# Side-chain swaps in a nanobody against a DUF3788 family protein

The binder covered a patch of strands and loops on a DUF3788 family protein from a Christensenellaceae bacterium. This surface mixed positively charged lysine and arginine side chains with aromatic rings and small polar groups. All structures and binding outcomes here were computed, not measured.

Target: MEKQLTDSAIYPDSSVIKQALGRHYEWYEKFMAGVSEKGLSAEWRYYNDSKSWLCKVVQKKKTVCWLSVWDTGLMLTFYFTEKTIEGINQLNI

Starting nanobody: QVQLVESGGGLVQPGRSLRLSCAASGYTISDDEVAWYRQAPGKQRELVASIDLVGMTSYADSVKGRFTISRDNGKNTVYLQMNSLKPEDTAVYYCNVVEEDYWGQGTQVTVSS

Predicted structure:
């Protein structure tokens, strides 16, 4: 299992993400469509600690989760607090 | 009443350091993403650095390796350590609690010989 999107100079536009995910790109598209349908937004950002681009999913600027890209697929990471629980519930997962 | 107060700005020579502080009152920032923005005259406000609720940090390319964002939850304060300052770092620096969209009034940083 190897983390992808590790070059801070290469913004992960759709072509970059498709190249990294290959056949798993369909799952990324479905996830992003679901985010949009639920009234959430998404922002790619390079994080110094992970040395990779992560997609931050937000509800009205409140962080819900991060999406990371691996050679084997996608991973969602959640951090539960009183401030994040509403956005997590809106994702319905 | 929520207030964010930036401090630590000033006039310094190129290559020197400054440490900015953003002290919050009326709101506990320990579970929030906090960001530093800067705006130079005639330019758009730009994101400089951020620290999220789990402590992960992100930096603009122009400051990476020179600036460090940190948080002291015991003092309800976020810092920006700015090393190797350049004239292009001259700007008003603003603290922002991203999730609530709270802003401070800003602190001026001027880097000039």

Residues are numbered sequentially along each chain, without an antibody numbering scheme. Each variant was made from, and compared with, the working design, meaning the best one up to that point.

## V98P + E99K

The V98P + E99K variant was predicted to bind far less avidly than the starting design. In the binder's CDR3, Val98 had grazed target Lys61, while Glu99 lay against Lys61 and Lys62. No reliable pose emerged afterward. Lysine may have been repelled, or proline may have distorted the loop.

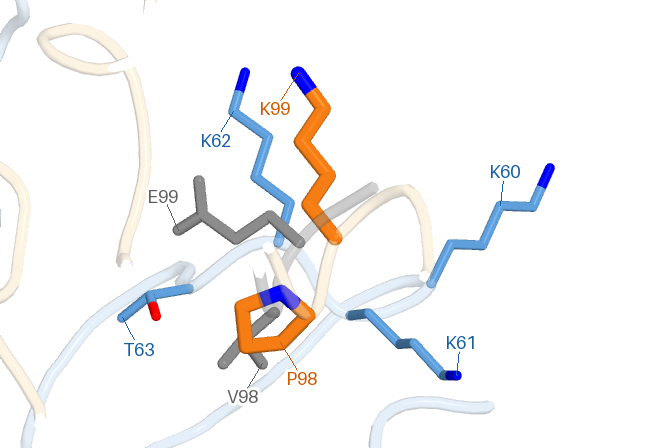
E99K and V98P near target Lys60, Lys61, Lys62 and Thr63, with old side chains gray, new ones orange and target residues blue. Only one of the repeated predictions is pictured each time, with dashes for its possible hydrogen bonds; a bond that most other predictions lack is treated as absent in the text.

## E33Y

With E33Y, predicted binding fell sharply. Glu33 in CDR1 had formed salt bridges with target Arg45 and Lys56. Neutral, bulky tyrosine could not replace that charge pairing, which may explain why the variant had no dependable placement.

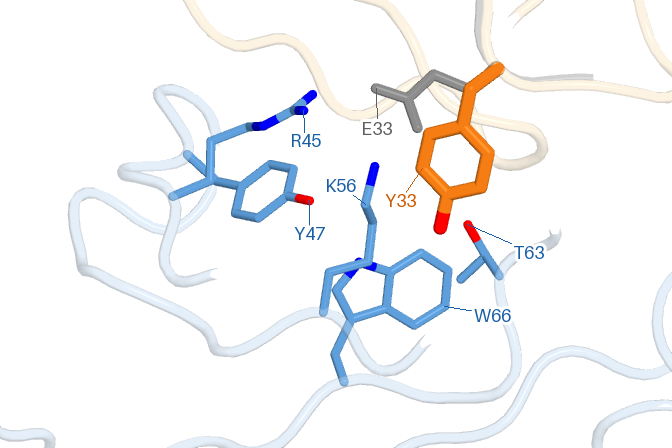
E33Y laid onto the earlier design's pose, with target Arg45, Tyr47, Lys56, Thr63 and Trp66.

## D52L

With D52L, the modelled complex seemed more loosely bound. Asp52 in CDR2 had only brushed target Tyr47 and Trp66, yet leucine left the pose uncertain. Such light contacts did not explain the loss, though the nearby positive charges may have favored an acid.

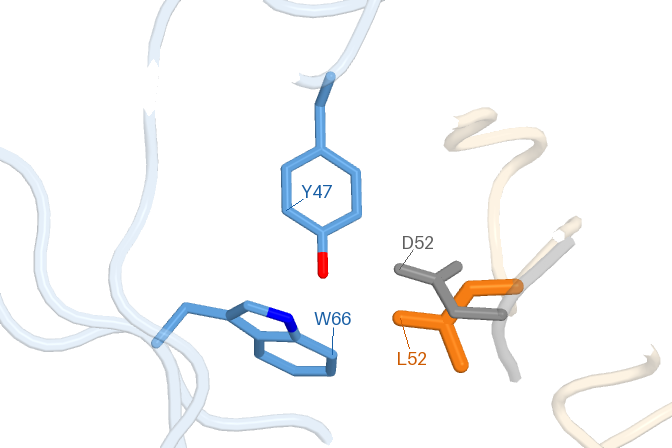
D52L beside target Tyr47 and Trp66.

## M56Y

M56Y was predicted to be much looser than the working design. Met56 in CDR2 had nestled against target Tyr47, Asp49, Leu54 and Trp66, and tyrosine gave no convincing pose. Flexible methionine could probably follow contours that a rigid ring could not.

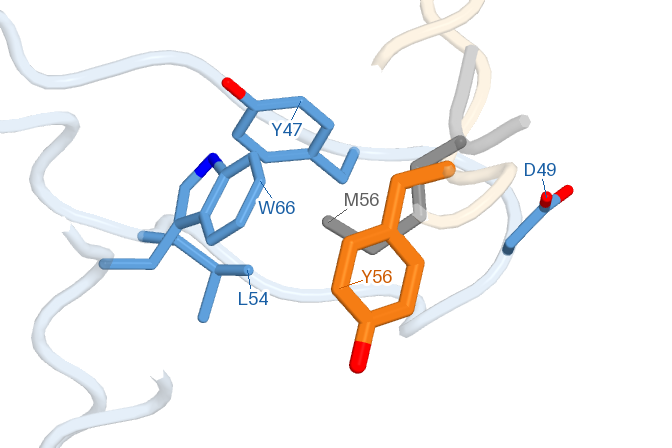
M56Y among target Tyr47, Asp49, Leu54 and Trp66.

## G55P + S58R

The G55P + S58R variant was predicted to bind more avidly and became the working design. In CDR2, Pro55 skimmed target Asp49 just as glycine had. Ser58 had hydrogen-bonded to the backbone of target Tyr46, whereas Arg58 lay against Tyr47 and Arg45, despite sharing the latter's charge.

Binder Asp52 also gained salt bridges to target Arg45 and Lys56, while binder Asp31, Ser50 and Val54 lost their respective contacts with target Lys83, Arg45 and Trp66. Loop stiffening or new packing may have helped, but neither swap was tested alone.

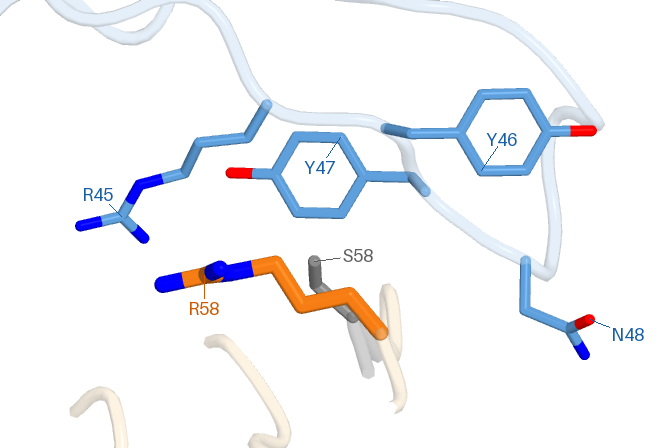
S58R beside target Arg45, Tyr46, Tyr47 and Asn48.

## E33D

With E33D, binding was expected to drop steeply. Aspartate kept the charge that had paired binder Glu33 with target Arg45 and Lys56, but the variant found no trustworthy pose. Being one methylene shorter, it probably lacked the necessary reach.

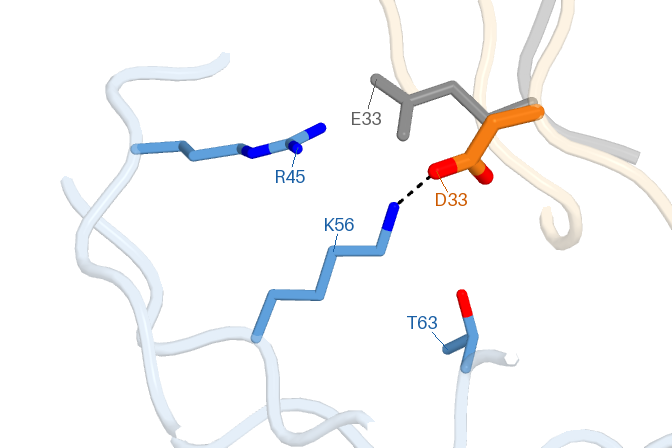
E33D near target Arg45, Lys56 and Thr63.

## D52F + T57I

With D52F + T57I, the modelled complex seemed far looser. In CDR2, Asp52 had paired with target Arg45 and Lys56 and touched Trp66. Binder Thr57 had hydrogen-bonded to target Asn48 through its backbone, and to Asp49 through both backbone and side chain. The pose became unreliable, and losing either the charge or the hydroxyl could have contributed.

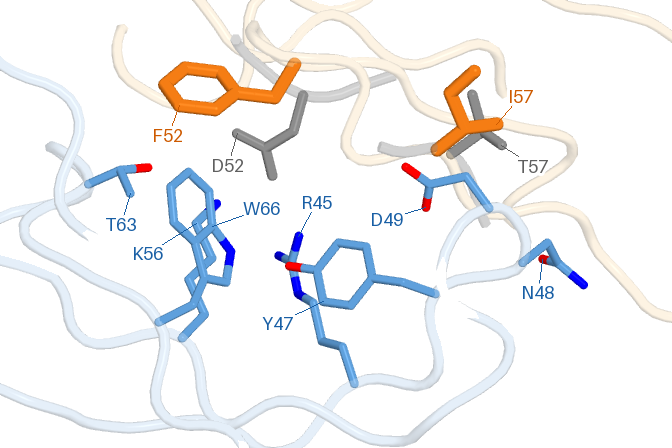
D52F and T57I with target Arg45, Tyr47, Asn48, Asp49, Lys56, Thr63 and Trp66.

## D52E

D52E was predicted to bind more tightly and was carried forward. Like aspartate, binder Glu52 paired with target Arg45 and Lys56 and touched Trp66. It added a hydrogen bond to Tyr47 and packing against Tyr47 and Lys56, suggesting that extra length let the same charge fit more snugly. Elsewhere, binder Asp31 regained target Lys83, and binder Leu53 left target Thr63.

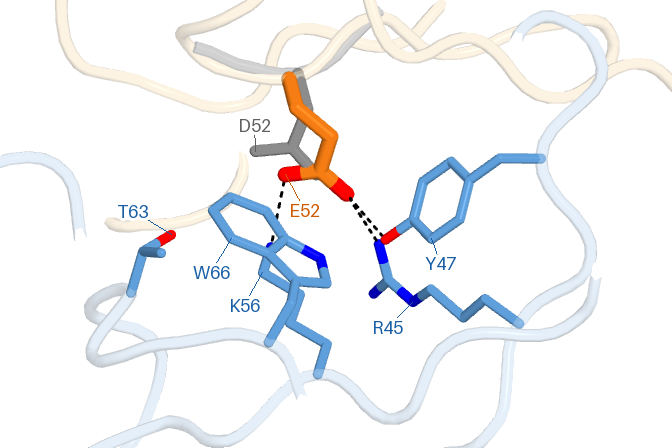
D52E among target Arg45, Tyr47, Lys56, Thr63 and Trp66.

## P55K

The P55K variant was predicted to bind less avidly. Lysine, like proline, hardly met target Asp49. Binder Thr57 lost a hydrogen bond to that aspartate, and binder Glu99 lost its hydrogen bonds to target Thr63 while gaining a salt bridge to Lys62. The effect seemed indirect, perhaps from removing proline's restraint on CDR2.

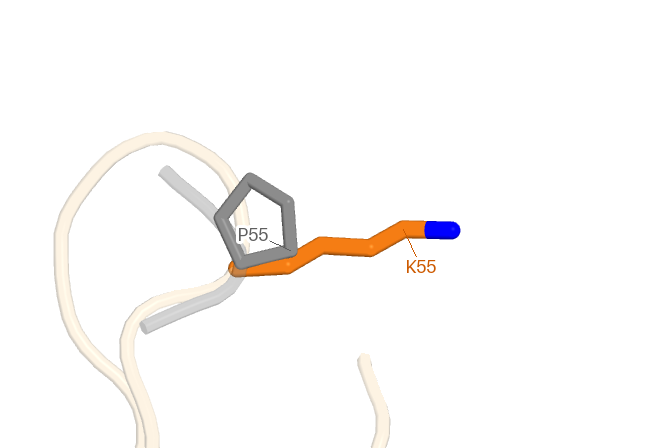
P55K, with no target residue close enough to be drawn.

## V54I

With V54I, predicted binding stayed about level, so valine was retained. Val54 in CDR2 had rested on target Tyr79, and isoleucine reached Trp66 as well. Binder Leu53 regained target Thr63, but binder Arg58 lost target Tyr47. These changes may have offset one another.

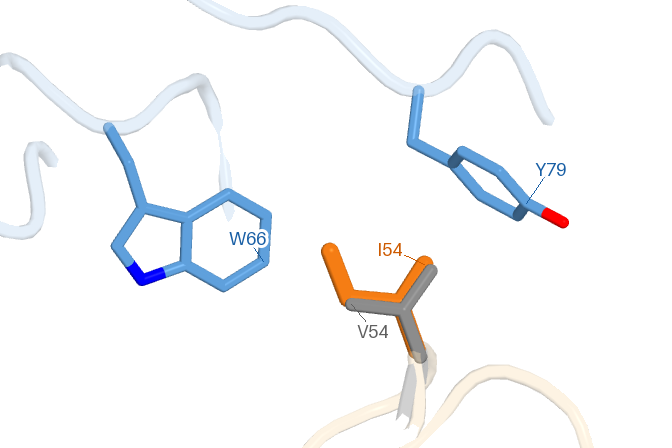
V54I beside target Trp66 and Tyr79.

## Y27G + P55L

With Y27G + P55L, the modelled complex seemed much more loosely bound. Tyr27 in CDR1 had hydrogen-bonded to target Lys83, whereas glycine made no lasting contact. Leu55, like proline, only skirted target Asp49. Binder Leu53 gained target Tyr79, but binder Glu52, Thr57 and Glu99 lost contacts with target Trp66, Asp49 and Lys62, respectively. Either swap could have been responsible.

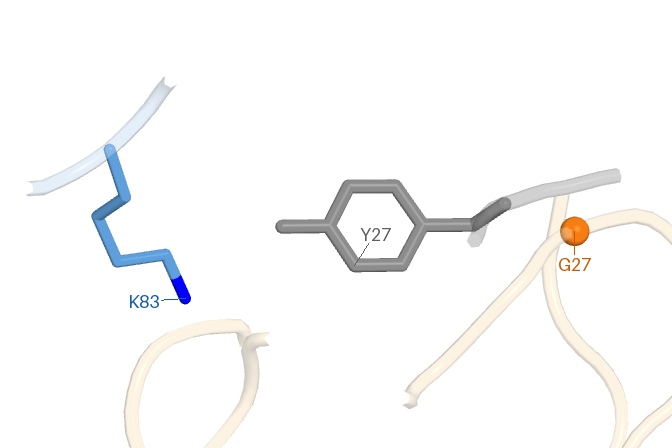
Y27G near target Lys83.

## E52F + E99D

E52F + E99D was predicted to be far looser than the working design. Phenylalanine removed the acid that had linked CDR2 to target Arg45, Tyr47 and Lys56. Aspartate shortened the CDR3 side chain that had rested on target Lys61 and Lys62 and hydrogen-bonded to Thr63. No credible pose remained. This fitted a preference for an acid at binder position 52, without isolating it.

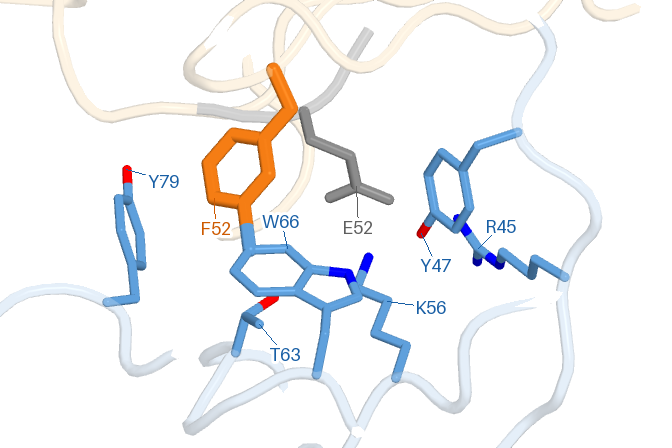
E52F among target Arg45, Tyr47, Lys56, Thr63, Trp66 and Tyr79.

## P55R

The P55R variant was predicted to bind far less avidly. Arginine stayed as marginal to target Asp49 as proline had been. Binder Asp31 lost its packing on target Thr81 and Lys83, and binder Glu52 left target Trp66. New contacts from binder Leu53 to target Tyr79 and binder Glu99 to target Lys62 apparently did not compensate. Altered loop shape or added charge near a positive surface may have mattered.

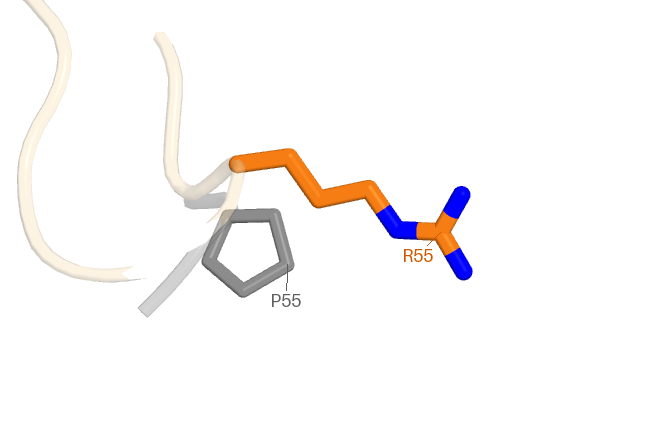
P55R, with no target residue near enough to be drawn.

## T28W + P55R

With T28W + P55R, binding was expected to decrease greatly. In CDR1, Trp28 kept threonine's backbone hydrogen bond to target Lys83, and Arg55 remained peripheral. Binder Asp31 traded packing on target Lys83 for a hydrogen bond to Thr81. Binder Leu53 replaced Val54 against target Tyr79, and binder Thr57 lost a bond to target Asp49. P55R alone had already brought a large predicted loss, so tryptophan's own effect was unclear.

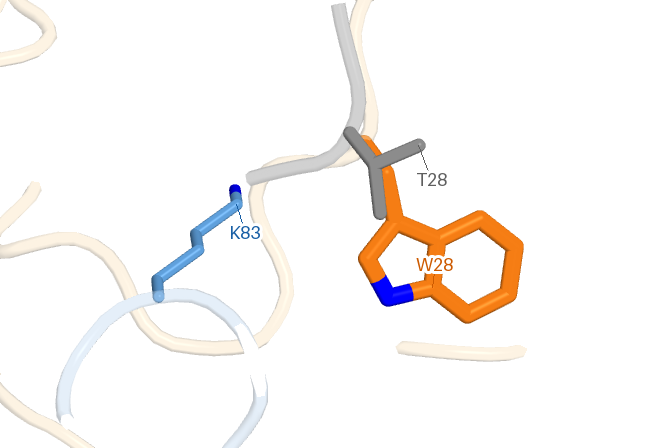
T28W beside target Lys83.

## E33F

With E33F, the modelled complex seemed far more loosely bound. Phenylalanine could not supply binder Glu33's salt bridges to target Arg45 and Lys56, and its placement was uncertain. Together with tyrosine and aspartate, it suggested that this position needed both charge and reach.

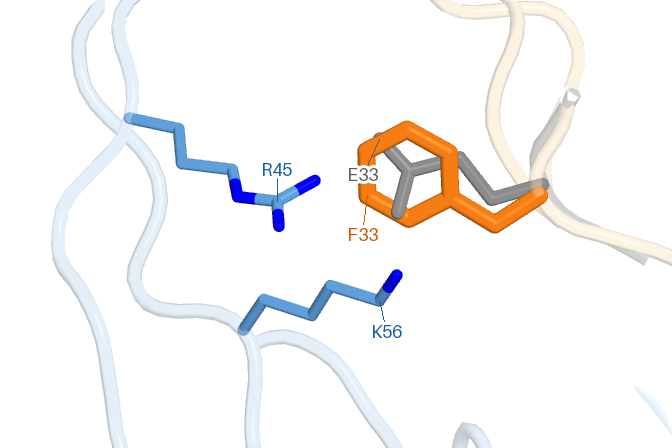
E33F laid onto the earlier design's pose, with target Arg45 and Lys56.

## Y59S

Y59S was predicted to bind more tightly and became the working design. Tyr59 in CDR2 had leaned on target Asn48, whereas serine hydrogen-bonded to it, as did binder Thr57 through a new contact. A small hydroxyl probably suited this amide better than a ring. Binder Leu53 also regained target Thr63, although binder Glu100 lost its salt bridge to target Lys62.

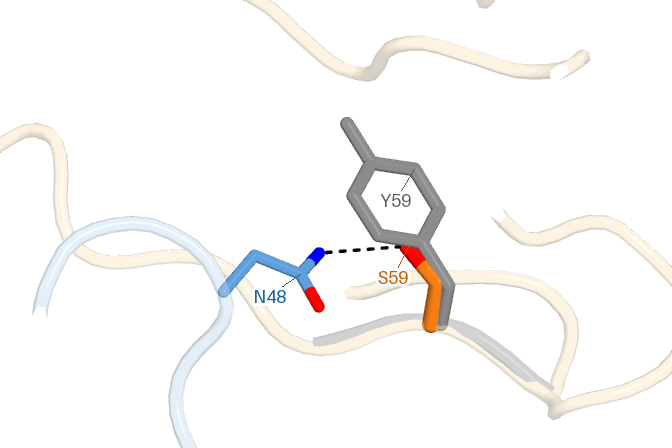
Y59S beside target Asn48.

## What the target favored

The best design carried D52E + G55P + S58R + Y59S and was predicted to bind far better than the starting nanobody.

Final nanobody: QVQLVESGGGLVQPGRSLRLSCAASGYTISDDEVAWYRQAPGKQRELVASIELVPMTRSADSVKGRFTISRDNGKNTVYLQMNSLKPEDTAVYYCNVVEEDYWGQGTQVTVSS

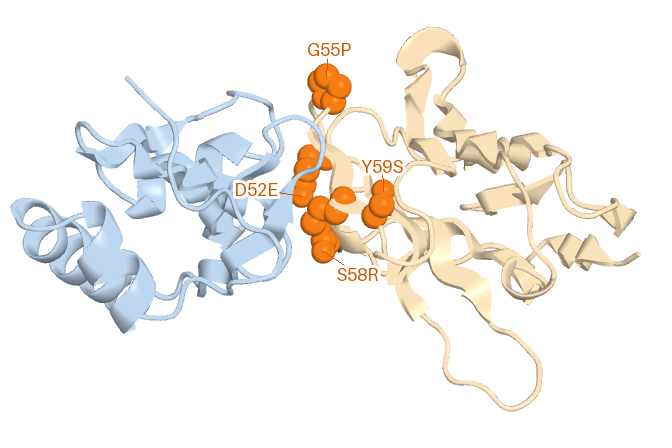
The final complex, with the target pale blue, the binder pale orange and side chains that differ from the start as orange spheres.

Above all, the predictions favored glutamates at binder positions 33 and 52, facing target Arg45 and Lys56. Beside them, flexible Met56 fitted against target Tyr47 and Trp66, while aliphatic Leu53 and Val54 covered target Trp66 and Tyr79, with isoleucine tolerated at 54. Target Asn48 suited the small hydroxyls of binder Thr57 and Ser59.

Binder Pro55 and Arg58 were favored as a pair, with proline preferred to lysine or arginine despite little direct contact. At the edges, binder Tyr27 and Asp32 met target Lys83, and binder Glu99 met target Lys62, although their individual contributions were not isolated.

The predictions argued against shortening Glu33, replacing either central acid with a hydrophobic side chain, putting tyrosine at 56, or placing a positive charge at 55.